Editing a nanobody against a DUF7678 protein

The target is a DUF7678 domain-containing protein from Coriobacteriia.

Target sequence: MEINRKKFDAGRSNWVHGEHEGYTYEAKVFKAPSQFGIPTPRFQDGGNVSKLCVRDQFGQEVYAFDRGQDLATDEGLEAALQIVAALEAVFVGTMDEAAAQWVRDVATEFGFKRGNVAPEDCAADPWDYCRFTVCRVTYEVHDYRLSIVGQE

Starting nanobody, numbered sequentially along the chain: QVQLQESGGGLVQAGGSLRLSCAASEHDSNILIAGWFRQAPGKEREFVAAIRVLGGNTYYADSVKGRFTISRDNAKRTQYLQMSSLKPEDTAVYYCAAGTEINLGNIGAGYKYWGQGTQVTVSS

The two are predicted to dock like this:
Amino acid sequence: MEINRKKFDAGRSNWVHGEHEGYTYEAKVFKAPSQFGIPTPRFQDGGNVSKLCVRDQFGQEVYAFDRGQDLATDEGLEAALQIVAALEAVFVGTMDEAAAQWVRDVATEFGFKRGNVAPEDCAADPWDYCRFTVCRVTYEVHDYRLSIVGQE
Amino acid sequence: QVQLQESGGGLVQAGGSLRLSCAASEHDSNILIAGWFRQAPGKEREFVAAIRVLGGNTYYADSVKGRFTISRDNAKRTQYLQMSSLKPEDTAVYYCAAGTEINLGNIGAGYKYWGQGTQVTVSS
Repeated sequence: MEINRKKFDAGRSNWVHGEHEGYTYEAKVFKAPSQFGIPTPRFQDGGNVSKLCVRDQFGQEVYAFDRGQDLATDEGLEAALQIVAALEAVFVGTMDEAAAQWVRDVATEFGFKRGNVAPEDCAADPWDYCRFTVCRVTYEVHDYRLSIVGQE
Repeated sequence: QVQLQESGGGLVQAGGSLRLSCAASEHDSNILIAGWFRQAPGKEREFVAAIRVLGGNTYYADSVKGRFTISRDNAKRTQYLQMSSLKPEDTAVYYCAAGTEINLGNIGAGYKYWGQGTQVTVSS
């Protein structure tokens, strides 16, 4: 994913833009989540992206969010979720070591060996949401429910 | 599409034992939990036992704890319910089930695949 962040890094704007898999985007981003952001699995009350516009290869707007979802096609929503996840990772960062250990604790309740668990993501409470990989299989937990979401 | 087939049901006297088997027609790598349920005439279907495919942890309804044992042979895609100290109140149609989700808040919820059932009758 391409991120043009020159103005952001200079402290002159909270806007970034770029390209992702044939889609172009413009986003207002912050280094912390807020109630005005797009909800994400990690930040269910609002993420760090407060405004987002996504356009397809023909320039057609396929997703728009400004303190609420204004437009979403099925393809536009899927692209937007990927862009938001990447912007969250870049500007907020990934989970810290304490959160990673909590994810391992959750995984052990499902019978996984702690040392085999590779934590990937979680909400503030990993029982509400977390994701981890064991032996090339990726799992998610949502509200005490475990399922497979990917396999290599 | 996964299909489940129960076998081993029948008539047994109170205090007796019976072993149910359930085989899956094909592998589904997303199956995470295997379970047994039962439904007596005029009653709602109820959870009996479950076993995680990974790790082998087991769960039992209070009414069968200490009397029933669930097990699974992952290579054969087969789960078993060993029933002992059977009571007339255990009389029901027994269903095997398999799920792609483990719900620790309600271990009896979210099962995706179901067998057609096998009758177990416990005479007094």

Every structure and binding outcome here is a computational prediction, and none comes from an assay.

The first design makes the edit E101->D in the binder's CDR3. With it, the binder is predicted to grip the target far worse. E101 lies against the target's R145 and forms a salt bridge with it, while the D101 design cannot be placed on the target with any confidence. Aspartate keeps the charge but is one carbon shorter, so reach may matter, though there is no reliable structure to check. The starting design remains the incumbent.

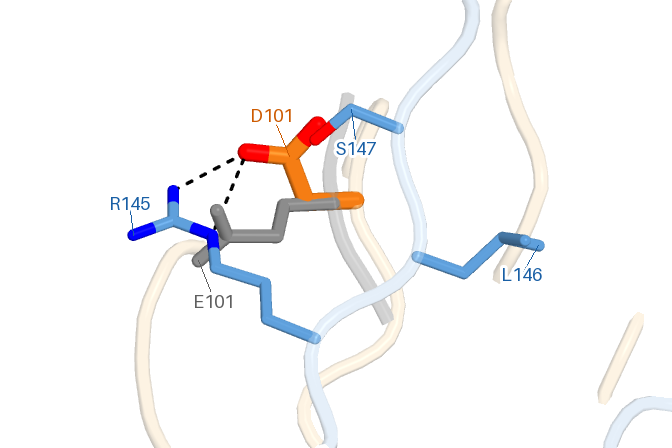
E101->D near the target's R145, L146 and S147, with the old side chain gray, the new one orange and target residues blue. Here and below, any dashes link polar atoms that lie close in one sampled model; some don't hold up in repeat predictions, and the text doesn't count them.

Next comes L54->I, in CDR2, and the predicted effect is inconsequential. The leucine rests against the target's F112. Isoleucine keeps that contact and also reaches the target's Y139, to no clear advantage. Either greasy side chain seems to suit this aromatic patch, and the incumbent keeps L54.

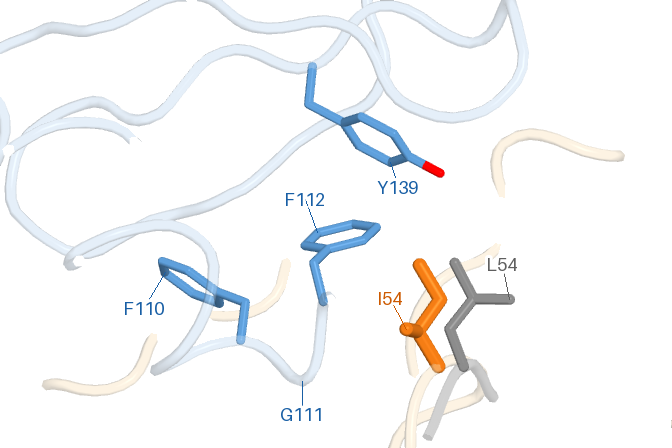
L54->I with the target's F110, G111, F112 and Y139.

With N103->S introduced in CDR3, the computed affinity falls. Asparagine sits against the target's R145, whereas serine only grazes that residue and the neighboring Y144. The shorter side chain probably covers too little of the arginine, and N103 stays.

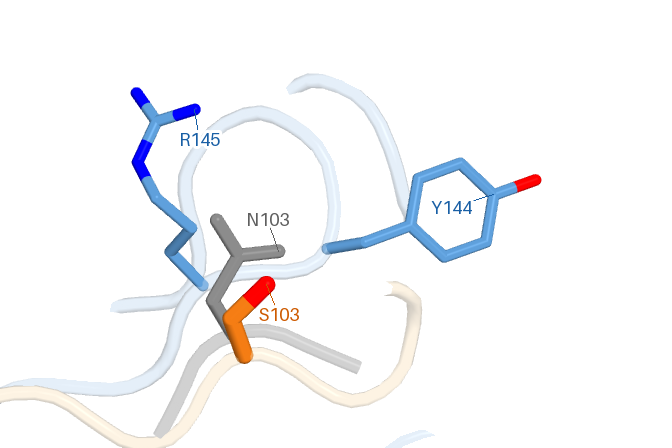
N103->S beside the target's Y144 and R145.

With L104->Q, also in CDR3, the binder is expected to hold the target less well. L104 nestles against the target's E109, F110 and W127, and its backbone hydrogen-bonds to that of the target's Y144. Glutamine preserves the backbone bond and the aromatic contacts but loses touch with E109. A polar amide is also likely a poorer partner than leucine for those rings. The edit is dropped.

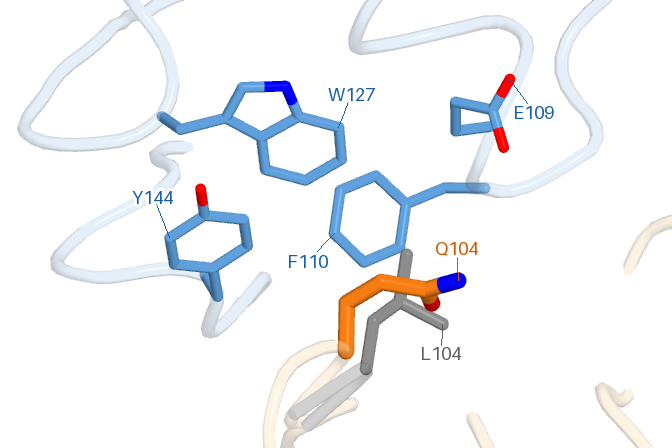
L104->Q among the target's E109, F110, W127 and Y144.

One step along CDR3 is G105->R, and the computed verdict is beneficial. Glycine, with no side chain, only brushes the target's Y144. Arginine lies against that tyrosine and forms a salt bridge with the target's D143. Its long stem and positive tip appear well matched to an aromatic residue next to an acidic one. This design becomes the incumbent.

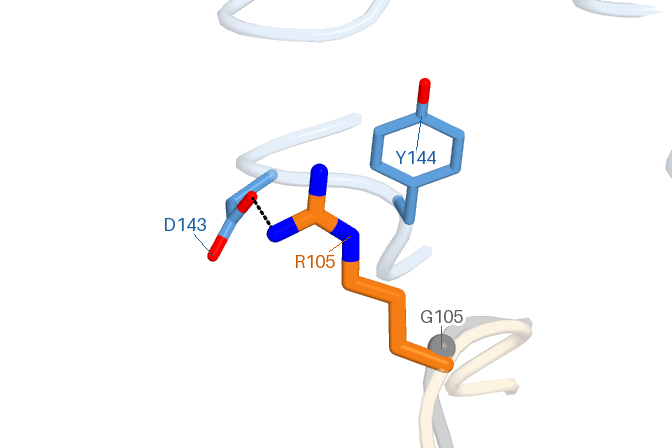
G105->R with the target's D143 and Y144.

With N30->R in CDR1, predicted affinity holds about steady. The asparagine hydrogen-bonds to the target's Q151, and the arginine bonds to the backbone of the target's I148 instead. This looks like an even trade of polar contacts, so the incumbent keeps N30.

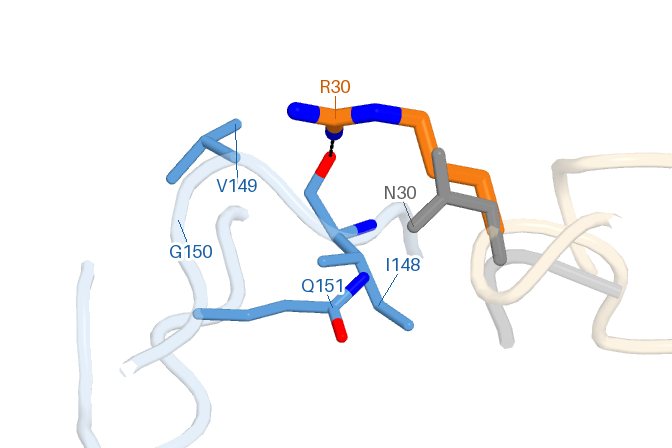
N30->R alongside the target's I148, V149, G150 and Q151.

With I102->F in CDR3, the modelled grip is weaker. Both residues touch the target's F110 and L146 and make a backbone-to-backbone hydrogen bond with L146. The difference shows up at the binder's R52, which loses its contact with the target's F110 and its bond to the E109 backbone, engaging the target's G111 instead. The ring may fit less neatly than isoleucine and disturb its surroundings. I102 is retained.

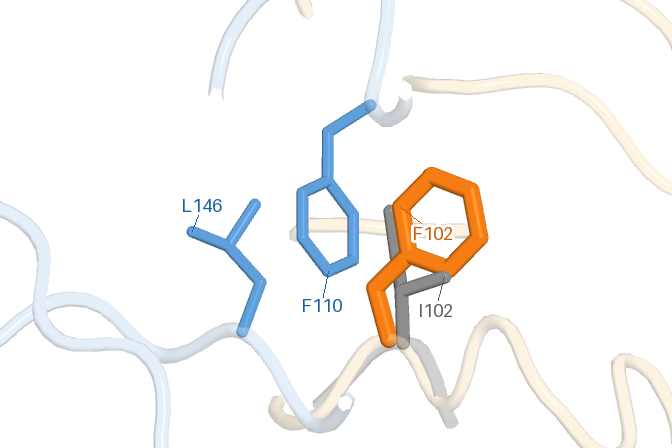
I102->F with the target's F110 and L146.

The next design carries R52->L in CDR2, an edit predicted to be beneficial. Arginine leans on the target's F110 and hydrogen-bonds to the backbone of both E109 and F110. Leucine gives up those bonds and keeps the contact with F110, while the binder's L54 now reaches the target's Y139.

Hydrogen bonds do not always pay their way, because a charged group must shed water to make them. A nonpolar side chain plausibly settles against F110 at less cost. The new incumbent carries both L52 and R105.

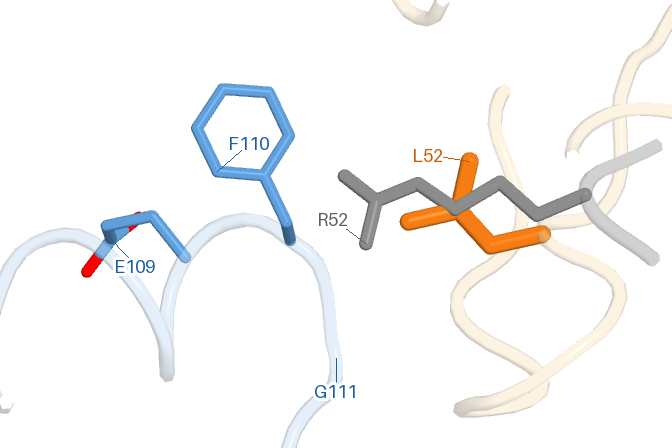
R52->L near the target's E109, F110 and G111.

With L32->F introduced in CDR1, computed affinity falls sharply. Leucine lies across L146, S147 and I148 on a strand of the target. Phenylalanine keeps I148, loses L146 and S147, and picks up the target's Y139. Every binding loop feels it: the binder's S29 loses its hydrogen bond to the target's Q151, L54 leaves Y139, and E101 no longer lies closely against R145. The ring seems too bulky to sit where leucine does without shifting the interface. L32 stays.

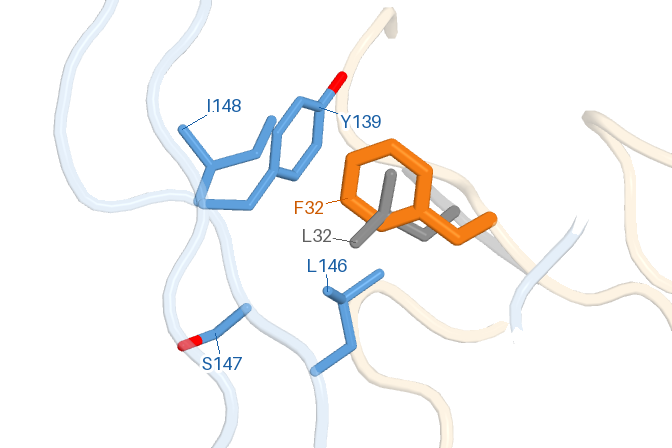
L32->F with the target's Y139, L146, S147 and I148.

Back in CDR3, N103->F gives a binder predicted to grip the target worse. Phenylalanine touches the target's R145, as asparagine does, but the binder's R105 loses its salt bridge to the target's D143. A new hydrogen bond from R105 to the target's Y144 and a contact between the binder's E101 and the target's S147 apparently do not compensate. Extra bulk may push the loop out of position, and the incumbent is unchanged.

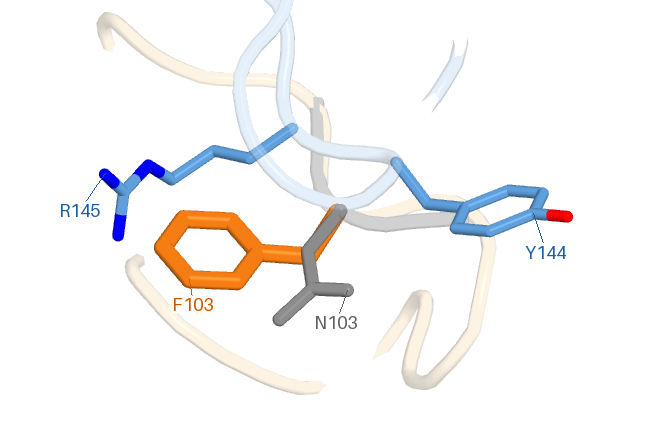
N103->F beside the target's Y144 and R145.

For L52->E in CDR2, the computed verdict is detrimental. Glutamate still touches the target's F110. Elsewhere, the binder's I102 gains contact with the target's L146, while L104 loses its contact with the target's E109. A carboxylate is a poor companion for a phenyl ring, and nearby E109 may repel it. Leucine has fared better than either charge here, which suggests a nonpolar site, and it stays.

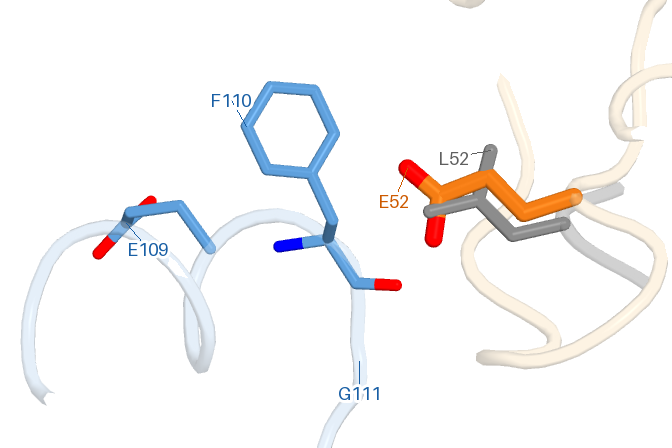
L52->E near the target's E109, F110 and G111.

With I102->L in CDR3, modelled affinity drops. Leucine keeps the contact with the target's F110 and the backbone bond to L146, so the local contacts do not explain the result. Farther off, the binder's S29 and N30 lose their hydrogen bonds to the target's Q151, and L32 slips off S147. The binder's L32, L54 and N57 gain contacts with the target's Y139, V137 and G111, respectively. Isoleucine branches close to the backbone, unlike leucine or phenylalanine, and that shape may help hold the binder in register. The incumbent keeps it.

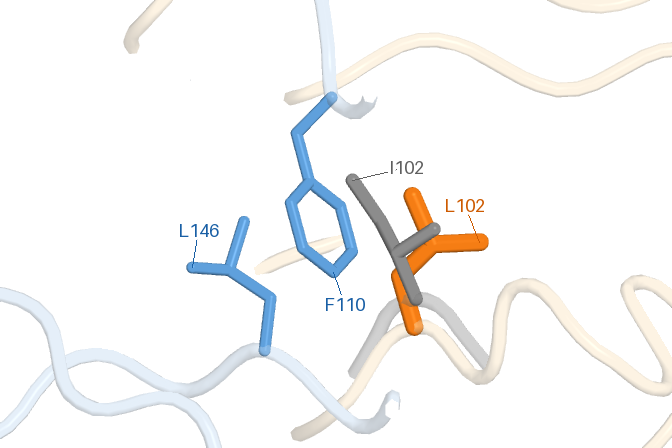
I102->L with the target's F110 and L146.

With R105->H in CDR3, the binder is expected to grip less tightly. Histidine still rests on the target's Y144, and the binder's L104 now does too, but the salt bridge to the target's D143 is gone. Histidine is shorter and mostly uncharged at neutral pH, which suggests that arginine's reach and charge account for much of its value. R105 is kept.

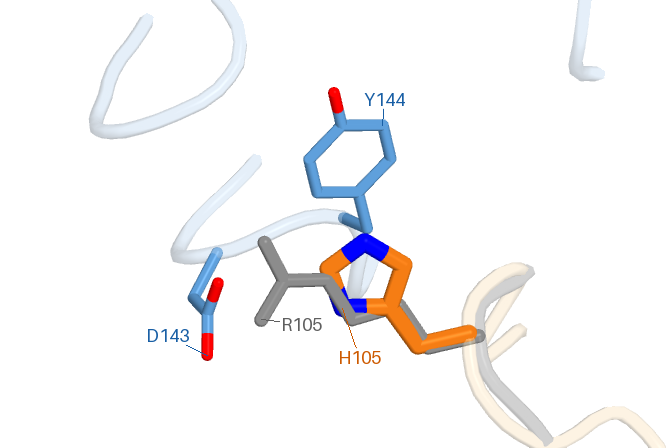
R105->H with the target's D143 and Y144.

The edit N103->G in CDR3 is predicted to be detrimental. Where asparagine lies against the target's R145, glycine only skims it and Y144. The binder's N30 and E101 pick up contacts with the target's I148 and S147, respectively, while L32 loses S147. Glycine may also loosen the loop. Taken with serine and phenylalanine, this suggests a need for a medium-sized side chain that covers R145 without crowding. N103 remains.

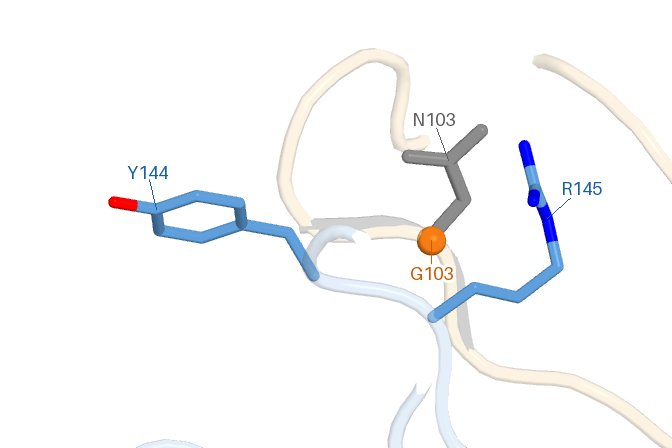
N103->G beside the target's Y144 and R145.

With L104->V introduced in CDR3, predicted affinity declines. Valine keeps the target's F110 and W127 and the backbone bond to Y144, and adds close contact with that tyrosine. Like glutamine, however, it loses the target's E109. Being nonpolar is apparently not enough, and leucine's length and shape seem to fill the site better. The edit is not carried forward.

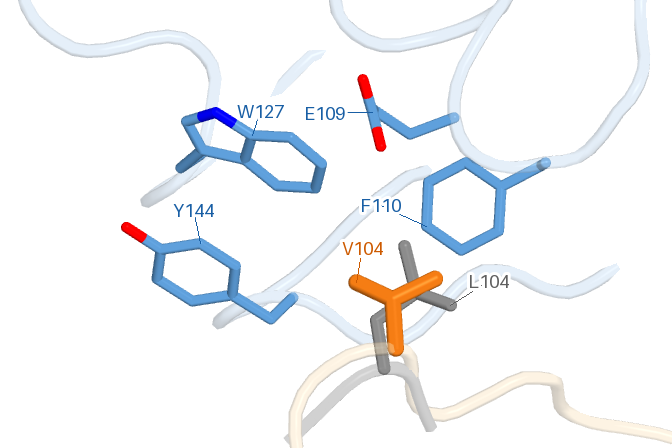
L104->V among the target's E109, F110, W127 and Y144.

The best design overall is the starting nanobody with G105->R and R52->L. It is predicted to bind far better than the start, and its interface is modelled with confidence.

Final sequence: QVQLQESGGGLVQAGGSLRLSCAASEHDSNILIAGWFRQAPGKEREFVAAILVLGGNTYYADSVKGRFTISRDNAKRTQYLQMSSLKPEDTAVYYCAAGTEINLRNIGAGYKYWGQGTQVTVSS

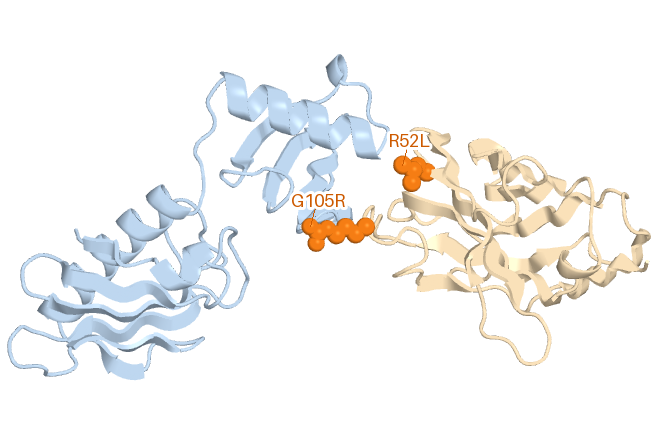
The whole final complex, with the target pale blue, the binder pale orange and the side chains changed by R52->L and G105->R as orange spheres.

Against this target, the predictions favor a CDR3 that pairs its backbone with the target's Y144 and L146, through the binder's L104 and I102, and has a long charged side chain on either side. The binder's E101 meets the target's R145, and its R105 meets the target's D143. Between them, position 103 does best as a medium-sized asparagine lying against R145.

The rest of the core favors aliphatic side chains of a particular shape. The binder's I102, L52 and L104 gather around the target's F110, with L104 also reaching W127 and E109, and the binder's L32 covers the target's L146 to I148. The edges look more forgiving: binder position 54 accepts leucine or isoleucine by the target's F112 and Y139, and position 30 accepts asparagine or arginine. In the final model, the binder's S29 and N30 hydrogen-bond to the target's Q151.

The predictions argue against phenylalanine at binder positions 32, 102 or 103, charge at 52, a polar amide at 104, and shorter side chains at 101, 103, 104 or 105. Even conservative swaps deserve caution in the core, where E101->D, I102->L and L104->V are all predicted to weaken binding.